# Fitting a nanobody to the loops of Endonuclease V

This site on bacterial Endonuclease V, a DNA repair enzyme, posed a mixed chemical problem. Aromatic rings and prolines lay close to backbone amides and charged side chains, so a binder had to cover greasy surface without stranding polar groups away from water.

Every structure and binding verdict here came from computation, and none from experiment. Each mutant was built on the best design up to that point, called the working design, and compared with it. Numbering is sequential along each chain and follows no antibody scheme.

Target sequence: MQPVIQHPWDVTPDDALEIQKHLAARVVKEDRLGPVARIAGIDVAYHKDNDTLIATVAVLDATTLEVIEQRALAGQASFPYVPGLFSFRELPPVIELLATLEQRPDLIICDGQGIAHPRRLGLASHLGVLFDVPTIGCGKTRFIGEHLPPPNQRGGVAALMDGDEQIGAALRTQDGTNPVYVSIGHNVTLETACKWVLAASPRFRLPETTRCADQHGRQFARQLSVPSSTPT

Starting nanobody: EVQLVESGGGVVQPGGSLRLSCAASGFTLSSFTMYWYRQAAGIERELIATISNGGSTYYVDSVKGRFTISRDNSENTMYLQMNSLRAEDTGLYYCARGDHSADGPDYWGQGTLVTVSS

In silico complex, binder last:
């Protein structure tokens, strides 16, 4: 896969904020997806001992949730670690990784935020706009916004609000577990986003896309690491 | 249960120094990116410093050269050394946690007050 929009990556944080504002206007909050046969998950983790990052993609069959393809690479993060700008650290290696895919995903579920972001351009929205691909943000934790507790049953949902604007949903994927935070990335409605996150999460709190990418990334990191010790 | 507890705030004269502490419990501090924020009255919280799990640091321009973020992994504690304090440094100082795949903080401390006045 190749991006359809180009912008500089080696920029100041102030320039990155301006890029985010420009790209946020390109986010499509309507369903612009065909049949979904393949869904992908993306994960980025850091090697504990240095600035090396591990970018991982897992492409799953959308019906069976079995892994069709998985890729990982090690890269370097050059952009400063500034909240709200993580996509400027993490997307350069993800773009490189996506270029290696043989199985094009029809939808990408990102471990991170979509429009549930101060400038409405979290990782999932940034990725979606760059590639013009349907994307969903599915965060493990809340970044911004407030919500009432969702119903306790699987499929329970509560609006995630930034003032009067709904920016996402707190979604209960399993009875009695902590919700996940779903937001539009690009080319989907919030309702479609919640439907796909729920469908991708049949047994565990986190979607199989997220789980598979994380597992492969940890395995890849172990193969690279000679001295990796347990954190204290 | 994740907890972050700030301490070390107080009243100090301009040009003075303070060292803030953030004691973490319920997680290993060095496995996460950690932040210091501050909030002056009537203003949104602003980022002032970051330390990644690998030890990389970032400072906003207003504190660069005056403040130093650090951590002691054996004590599961993060610090902010604040030197050459100015009146505009007055505010409520928060530590916060996020992971590398999150786009920002997911847990916050309660804050510690720093007042810089004559």
């Amino acid at each position: 896969m190749q991006p359809v929009i180009q912008h500089p990556w080696d920029v100041t944080p102030d320039d990155a904020l301006e890029i985010q504002k420009h790209l946020a206007a390109r986010v499509v909050k309507e369903d612009r997806l065909g049949p979904v046969a393949r869904i992908a998950g993306i994960d980025v983790a850091y090697h504990k001992d240095n600035d090396t990052l591990i970018a991982t993609v897992a492409v799953l069959d959308a019906t069976t949730l079995e892994v069709i393809e998985q890729r990982a690479l090690a890269g370097q993060a050059s952009f400063p670690y500034v909240p709200g700008l993580f996509s400027f650290r993490e997307l350069p290696p993800v773009i490189e990784l996506l270029a290696t895919l043989e199985q094009r995903p029809d939808l990408i579920i990102c471990d991170g935020q979509g429009i549930a972001h101060p400038r409405r351009l979290g990782l999932a929205s940034h990725l979606g706009v760059l590639f013009d691909v349907p994307t969903i943000g599915c965060g493990k934790t809340r970044f911004i916004g407030e919500h009432l507790p969702p119903p306790n049953q699987r499929g329970g949902v509560a609006a995630l609000m930034d003032g009067d604007e709904q920016i996402g949903a707190a979604l209960r994927t399993q009875d009695g577990t902590n919700p996940v935070y779903v937001s539009i990335g690009h080319n989907v409605t919030l309702e479609t986003a919640c439907k796909w996150v729920l469908a991708a999460s049949p047994r565990f709190r986190l979607p199989e896309t997220t789980r598979c990418a994380d597992q492969h990334g940890r395995q890849f990191a172990r193969q690279l690491s000679v001295p990796s010790s347990t954190p204290t | 249960e994740v907890q972050l507890v700030e301490s070390g705030g107080g009243v100090v004269q301009p040009g003075g120094s303070l060292r803030l502490s953030c004691a973490a419990s319920g997680f290993t501090l060095s496995s996460f990116t950690m932040y210091w924020y501050r909030q002056a009255a009537g203003i949104e919280r602003e980022l002032i410093a970051t330390i990644s799990n690998g030890g990389s640091t970032y400072y906003v321009d207003s504190v660069k050269g005056r403040f130093t973020i650090s951590r002691d992994n054996s004590e599961n504690t993060m610090y902010l050394q604040m030197n050459s304090l100015r009146a505009e440094d007055t505010g409520l100082y928060y530590c916060a946690r996020g992971d590398h795949s999150a786009d920002g903080p997911d847990y916050w401390g309660q804050g510690t007050l720093v007042t810089v006045s004559s």

## CDR1 and CDR2 around target Tyr81

The first substitution, p.Thr33Ile, replaced a CDR1 threonine that rested against target Tyr81. It was a large predicted gain and became the working design. Ile33 kept that contact and also reached target Phe86, while in CDR3 His100 engaged target Val44 and Ser101 met target Asp111. Isoleucine is branched like threonine but longer and wholly nonpolar, which probably suited the aromatic rings.

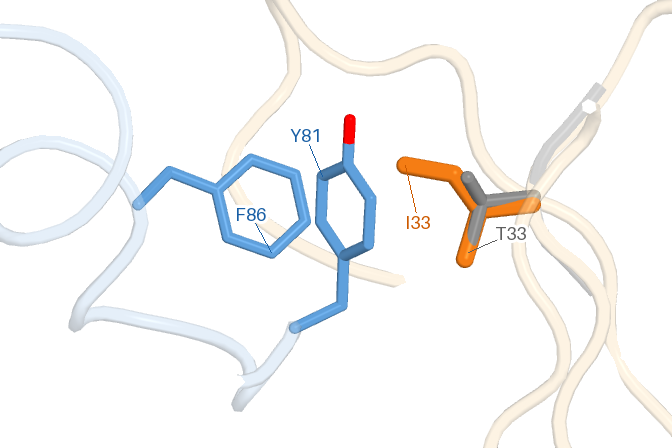
The p.Thr33Ile site, with the old side chain in gray, the new one in orange, and target Tyr81 and Phe86 in blue. Here and below, any dashes link polar atoms that lie close in one sampled model; the text goes by what most predictions agree on, which may be fewer bonds.

In p.Thr57Ile, the same exchange was made at a CDR2 position with no lasting target contact. It was predicted to be harmless but no improvement, and was not kept. Ile57 also stayed clear of the target. Nearby, binder Asn53 gained a hydrogen bond to the backbone of target His47 and binder Ser56 touched target Tyr81, without evident benefit.

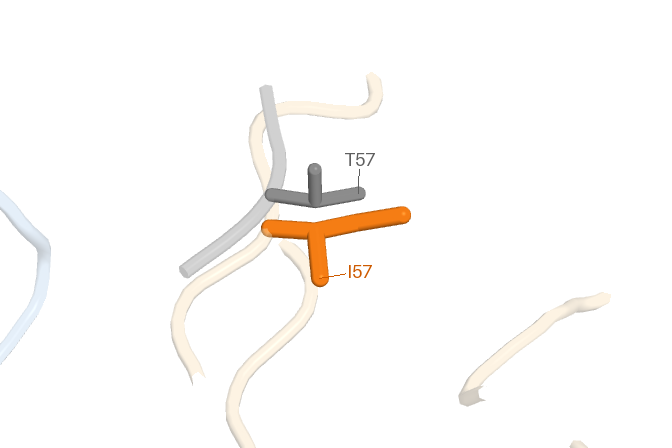
The p.Thr57Ile site, with no target residue near enough to draw.

The mutant p.Ser52Met/p.Ser101Leu enlarged serines in CDR2 and CDR3 that touched target Tyr81 and Asp111, respectively. This was a far poorer predicted binder. It could not be placed reliably on the target, so there were no contacts to interpret. Crowding at Tyr81 and a greasy group beside the Asp111 carboxylate were both plausible causes.

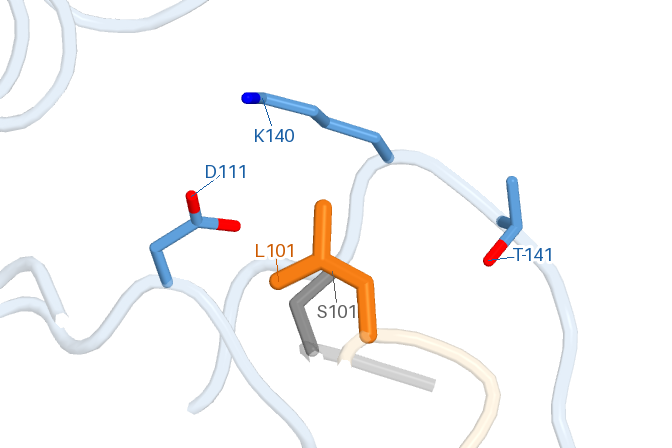
The p.Ser101Leu substitution with target Asp111, Lys140 and Thr141.

## CDR3 and the neighboring binder loops

Next, p.Thr57Ile/p.Ala102Gln/p.Pro105Met combined the noncontacting CDR2 position with two in CDR3, where Ala102 grazed target Thr141 and Phe143 and Pro105 lay against target Pro83. The set was predicted to stabilize the complex, and all three substitutions were carried forward.

Gln102 reached target Gly112, Met105 stayed on target Pro83, and Ile57 remained out of contact. Binder Tyr58 picked up target Pro13 and binder Asn53 bonded to the backbone of target His47, although the CDR3 contacts with target Val44 and Asp111 faded. Since p.Thr57Ile alone had been neutral, the benefit probably arose in CDR3, but this mutant could not separate those two substitutions.

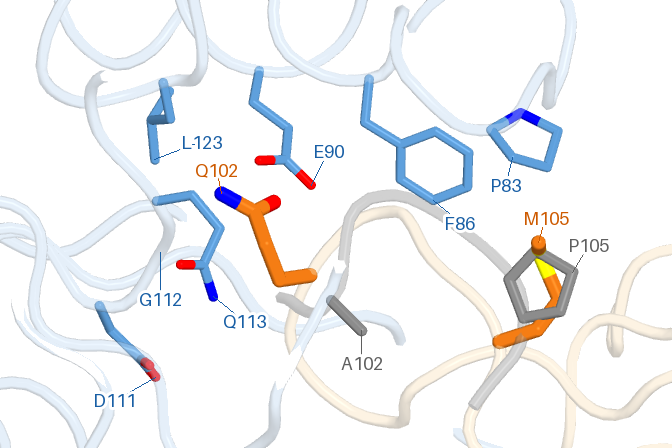
The p.Ala102Gln/p.Pro105Met substitutions with target residues including Pro83, Asp111 and Gly112.

Two CDR2 side chains changed in p.Thr50Trp/p.Asn53His. Thr50 had touched target Tyr81 and hydrogen-bonded to its backbone, while Asn53 had bonded to target His47 and leaned on target Lys48. A large predicted loss followed. Trp50 still touched Tyr81, but the backbone bond passed to binder Tyr35, and His53 moved to target Tyr46. Framework Leu47 lost target Val82 and Pro83, suggesting that the added bulk had shifted the binder on this loop.

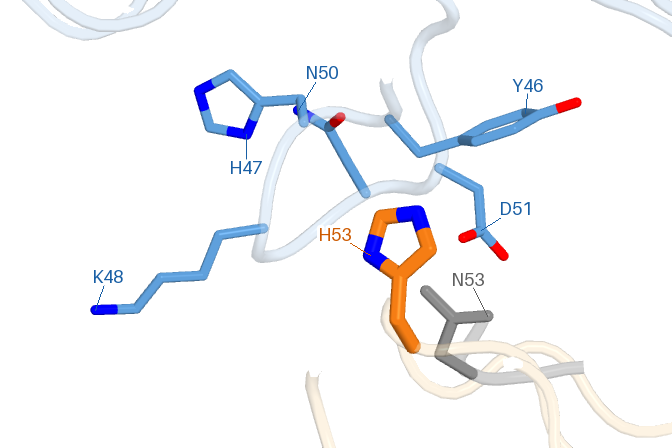
The p.Asn53His substitution near target Tyr46, His47 and Lys48.

With p.Ile33Trp, a large ring replaced the CDR1 side chain spanning target Tyr81 and Phe86. It was predicted to be very harmful, and no trustworthy bound arrangement emerged. Given that isoleucine had outdone threonine, the position seemed to reward nonpolar surface only within a limited size and shape.

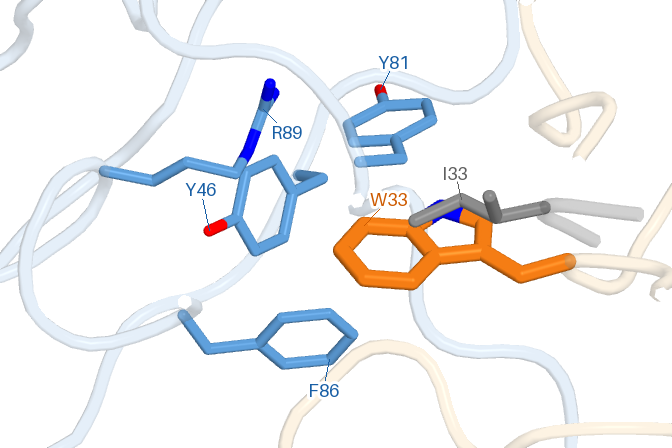
The p.Ile33Trp site with target Tyr46, Tyr81, Phe86 and Arg89.

The substitution p.Asn53Ser shortened the CDR2 residue beside target His47 and Lys48. Predicted binding was essentially unchanged, so the working design kept asparagine. Ser53 and its neighbor Gly54 bonded to the backbone of target Lys48, and binder His100 met target Tyr46 and Tyr81. Losses elsewhere, including the bond from binder Asp99 to target Thr141, may have offset these gains.

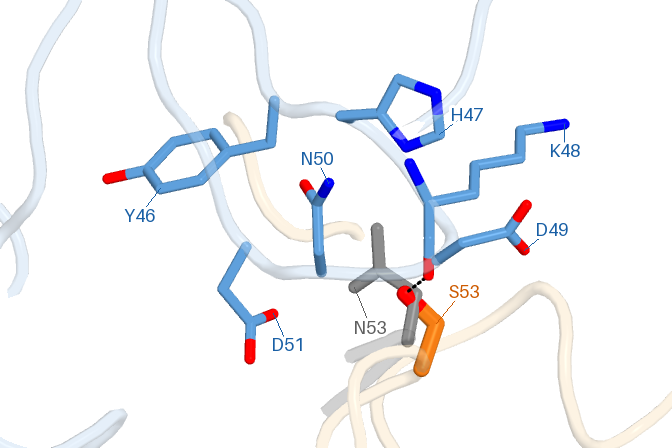
The p.Asn53Ser site beside the target stretch from Tyr46 to Asp51.

In p.Ile33Val/p.Asp103Leu, the residue on target Tyr81 and Phe86 was trimmed and a CDR3 carboxylate was removed. Asp103 had nestled against target Pro83, Gly84 and Phe86, hydrogen-bonding to the backbone at Leu85 and Phe86. The pair was predicted to destabilize the complex. Val33 no longer reached Phe86, and Leu103, whose side chain cannot hydrogen-bond, lay against target Gln113 and Phe143 instead. Either change could have accounted for the decline.

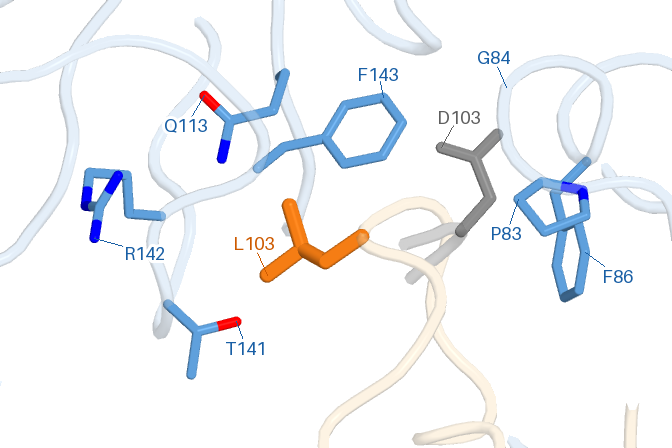
The p.Asp103Leu substitution with target residues including Gly84, Phe86, Gln113 and Phe143.

## The face covering target Pro80 to Pro83

The CDR2 tyrosine replaced in p.Tyr58Ile had covered target Pro13, Pro80 and Val82. The mutant was expected to be a much weaker binder, and its position on the target was uncertain. Aromatic faces sit well against proline rings, and a shorter, branched side chain probably could not span the same patch despite being hydrophobic.

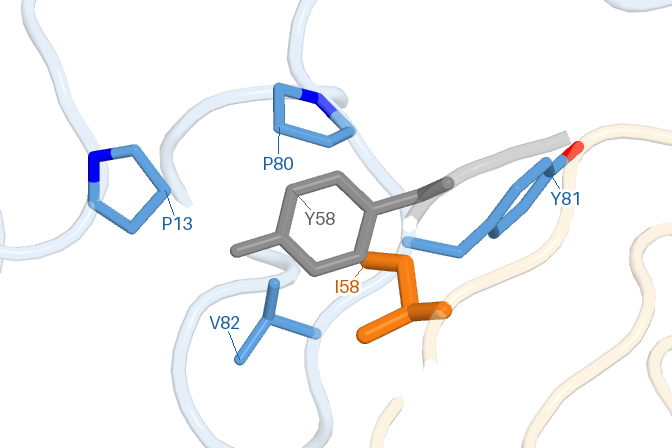
The p.Tyr58Ile site with target Pro13, Pro80, Tyr81 and Val82.

The pair p.Ser56Thr/p.Gly98Phe altered a CDR2 serine bonded to target Asp51 and a CDR3 glycine with no persistent target partner. The result was a predicted loss. Thr56 preserved the bond and Phe98 reached target Phe86, but binder Thr50 let go of target Tyr81, which binder Tyr35 took up, and binder Leu47 left target Pro83. The new aromatic contact apparently did not repay the disturbance around it.

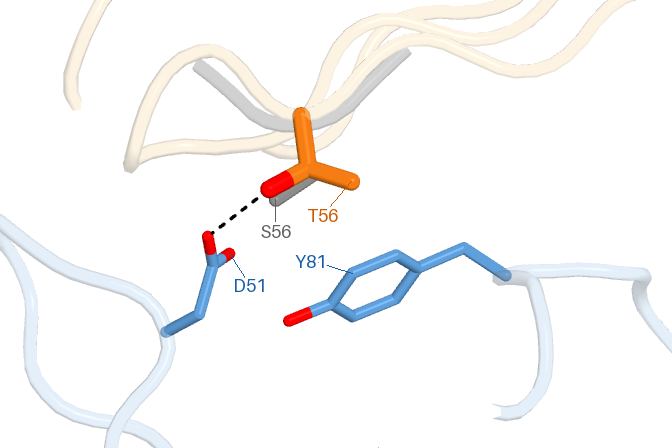
The p.Ser56Thr substitution with target Asp51 and Tyr81.

All three CDRs changed in p.Tyr35Ile/p.Ser56Arg/p.Ser101Tyr. Tyr35 had rested on target Pro83, Ser56 had bonded to target Asp51, and Ser101 had only brushed target Val44, Asp111 and Lys140. The combination was predicted to destabilize the complex severely.

Arg56 formed a salt bridge with Asp51, but Ile35 touched target Tyr81 in place of Pro83, and Tyr101 made only glancing contacts. Binder Ile33, Leu47 and Ser52 lost target Phe86, Val82 and Tyr81, respectively. The loosened central packing likely outweighed any benefit from the charge pair.

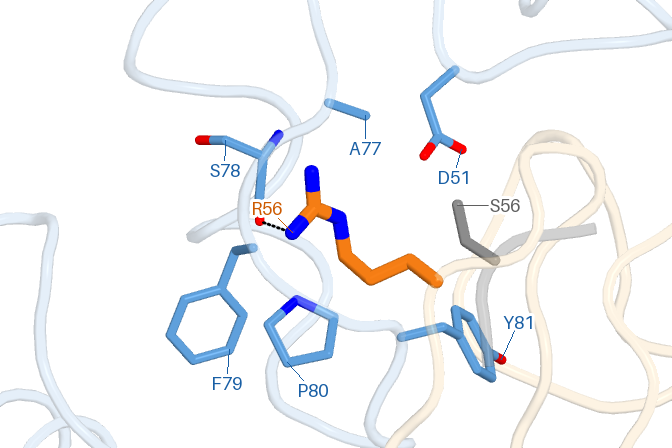
The p.Ser56Arg substitution near target Asp51, Ser78 and Pro80.

On its own, p.Tyr35His put a smaller, more polar ring at the CDR1 position facing target Pro83. This gave a far poorer predicted binder. His35 still touched the proline, but binder Asp103 no longer did, binder Ile33 lost target Phe86, and binder Thr50 lost its bond to target Tyr81. The tyrosine may therefore have helped seat its neighbors as well as making its own contact.

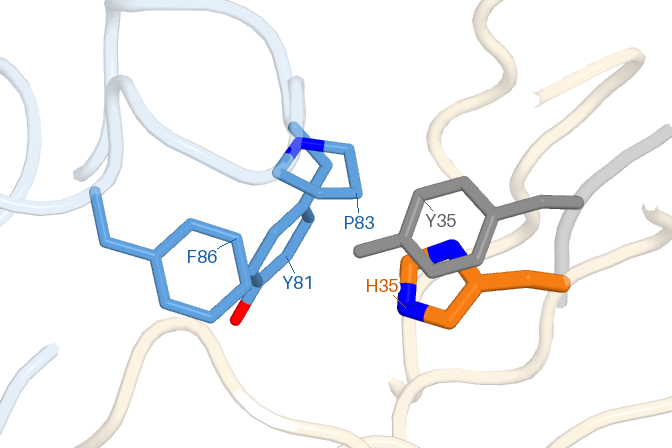
The p.Tyr35His site with target Tyr81, Pro83 and Phe86.

## The CDR2 rim and the CDR3 tip

The mutant p.Asn53Ser/p.Met105Pro changed the asparagine beside target His47 and Lys48 and restored proline where methionine lay on target Pro83. It was predicted to be helpful and became the working design.

Ser53 had no stable target contact, and Pro105 stayed against Pro83. Binder Gln102 traded target Gly112 for a hydrogen bond to target Asp111, and binder His100 settled on target Tyr46 and Tyr81, though binder Asp99 lost its bond to target Thr141. Because p.Asn53Ser alone had been neutral, the proline was the likelier cause, perhaps by stiffening CDR3, although the two could have cooperated. Met105 may thus have been a passenger in the earlier triple mutant.

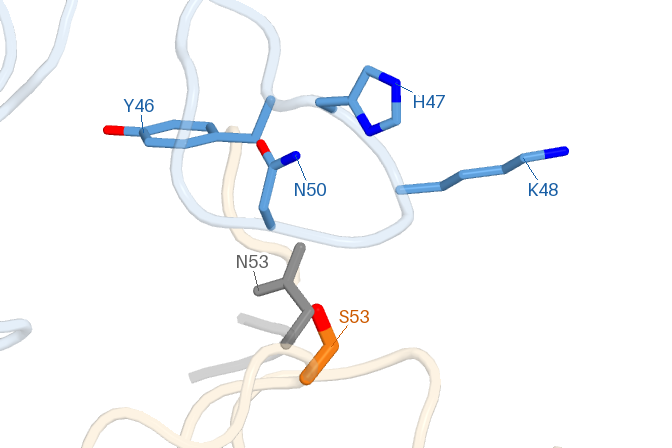
The p.Asn53Ser substitution with target Tyr46, His47, Lys48 and Asn50.

In p.Asp103Ser, a hydroxyl replaced the carboxylate that sat by target Pro83 and now bonded to the backbone of target Gly84 and Phe86. A weaker binder was expected from this change. Ser103 touched target Phe143 and bonded to Gly84 only through its own backbone, while binder Gln102 lost its bond to target Asp111. A carboxylate can accept hydrogen bonds from a run of backbone amides, a role that neither serine nor the earlier leucine seemed able to fill.

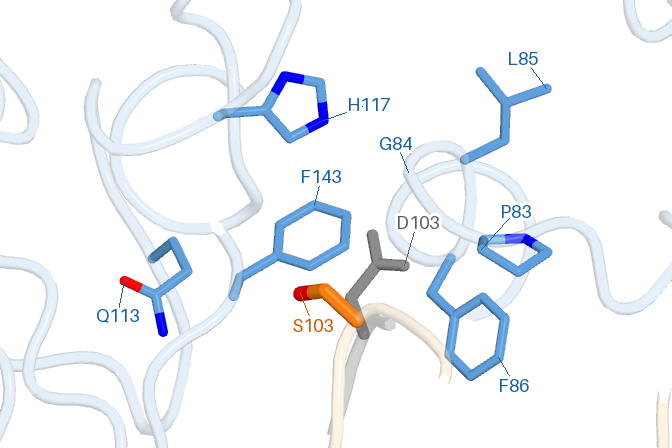
The p.Asp103Ser site with target residues including Gly84, Leu85, Phe86 and Phe143.

The substitutions p.Tyr35His/p.Ser52Lys altered the residues lying on target Pro83 and Tyr81, respectively. Together they were predicted to be very harmful, and left no dependable model of the complex. His35 had already caused a large predicted loss alone, so the lysine's contribution could not be judged.

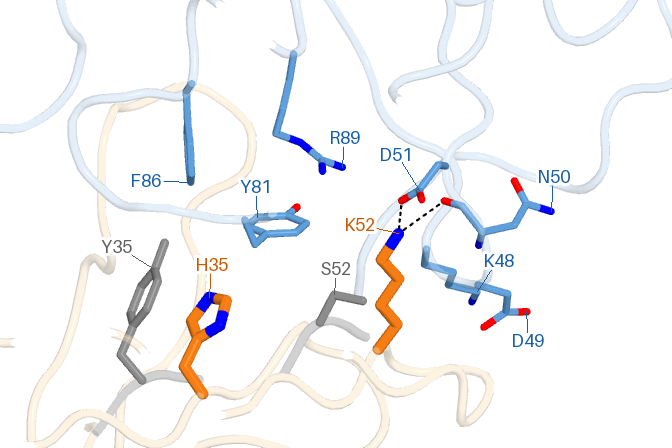
The p.Tyr35His/p.Ser52Lys substitutions near target Asp51, Tyr81 and Phe86.

With p.Ser52Tyr/p.Asp103Tyr, aromatic rings replaced the serine against target Tyr81 and the aspartate bonded to target Gly84 and Phe86. The predicted loss was large, and the binding geometry was unresolved. Removing the carboxylate and adding bulk at close contacts were both reasonable suspects.

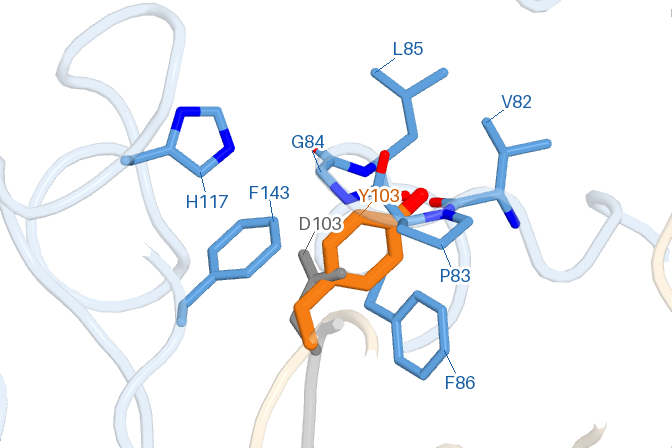
The p.Asp103Tyr substitution, laid onto the working design's pose, with target residues including Gly84, Leu85, Phe86 and His117.

The mutant p.Gln102Arg/p.Gly104Arg added positive charge to CDR3. Gln102 had bonded to target Asp111 and touched target Lys140, whereas Gly104 had skimmed target Pro83 and Phe143. This was a poorer predicted binder. Arg102 bonded to target Thr141 rather than pairing with Asp111, and Arg104 reached target Phe143 and the backbone of target Arg142. Meanwhile, binder Leu47 and Asp103 both lost target Pro83. Repulsion near Lys140 and Arg142, or the loss of glycine's backbone freedom, may have contributed.

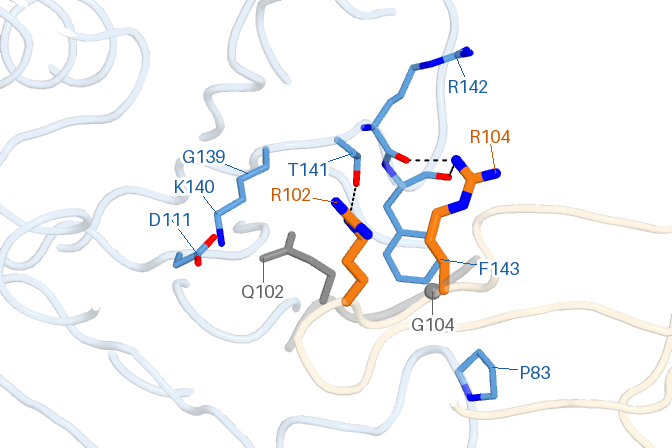
The p.Gln102Arg/p.Gly104Arg substitutions with target Pro83, Asp111 and the stretch from Gly139 to Phe143.

## The whole interface

The best design overall was p.Thr33Ile/p.Asn53Ser/p.Thr57Ile/p.Ala102Gln. It was a far better predicted binder than the start, and its interface was modelled with confidence.

Final nanobody: EVQLVESGGGVVQPGGSLRLSCAASGFTLSSFIMYWYRQAAGIERELIATISSGGSIYYVDSVKGRFTISRDNSENTMYLQMNSLRAEDTGLYYCARGDHSQDGPDYWGQGTLVTVSS

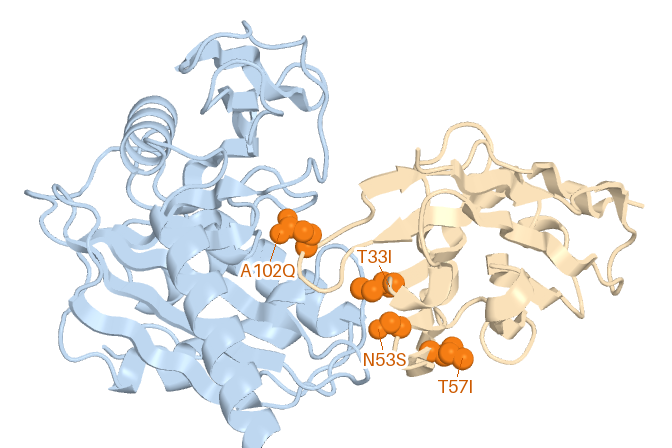
The whole final complex, with the target in pale blue, the binder in pale orange, and side chains that differ from the start as orange spheres.

The predictions favored a close fit around the target stretch from Pro80 to Phe86. On the binder, that meant a medium-sized aliphatic residue at 33, tyrosines at 35 and 58 against the target's prolines, and Leu47 and Pro105 alongside target Pro83. Small residues at binder positions 50 and 52 appeared to suit target Tyr81, although they were only ever changed in combinations.

Among the polar contacts, the predictions most clearly favored aspartate at binder position 103, facing the target backbone. Binder Gln102 and Ser56 offered neutral hydrogen-bonding partners to target Asp111 and Asp51, though neither was tested alone. Binder positions 53 and 57 tolerated the alternatives tried.

The predictions argued against tryptophan at binder position 33, shrinking either tyrosine, or removing the Asp103 carboxylate. They also disfavored combinations in which new rings or arginines gained contacts while loosening the modelled hold on target Tyr81 and Pro83.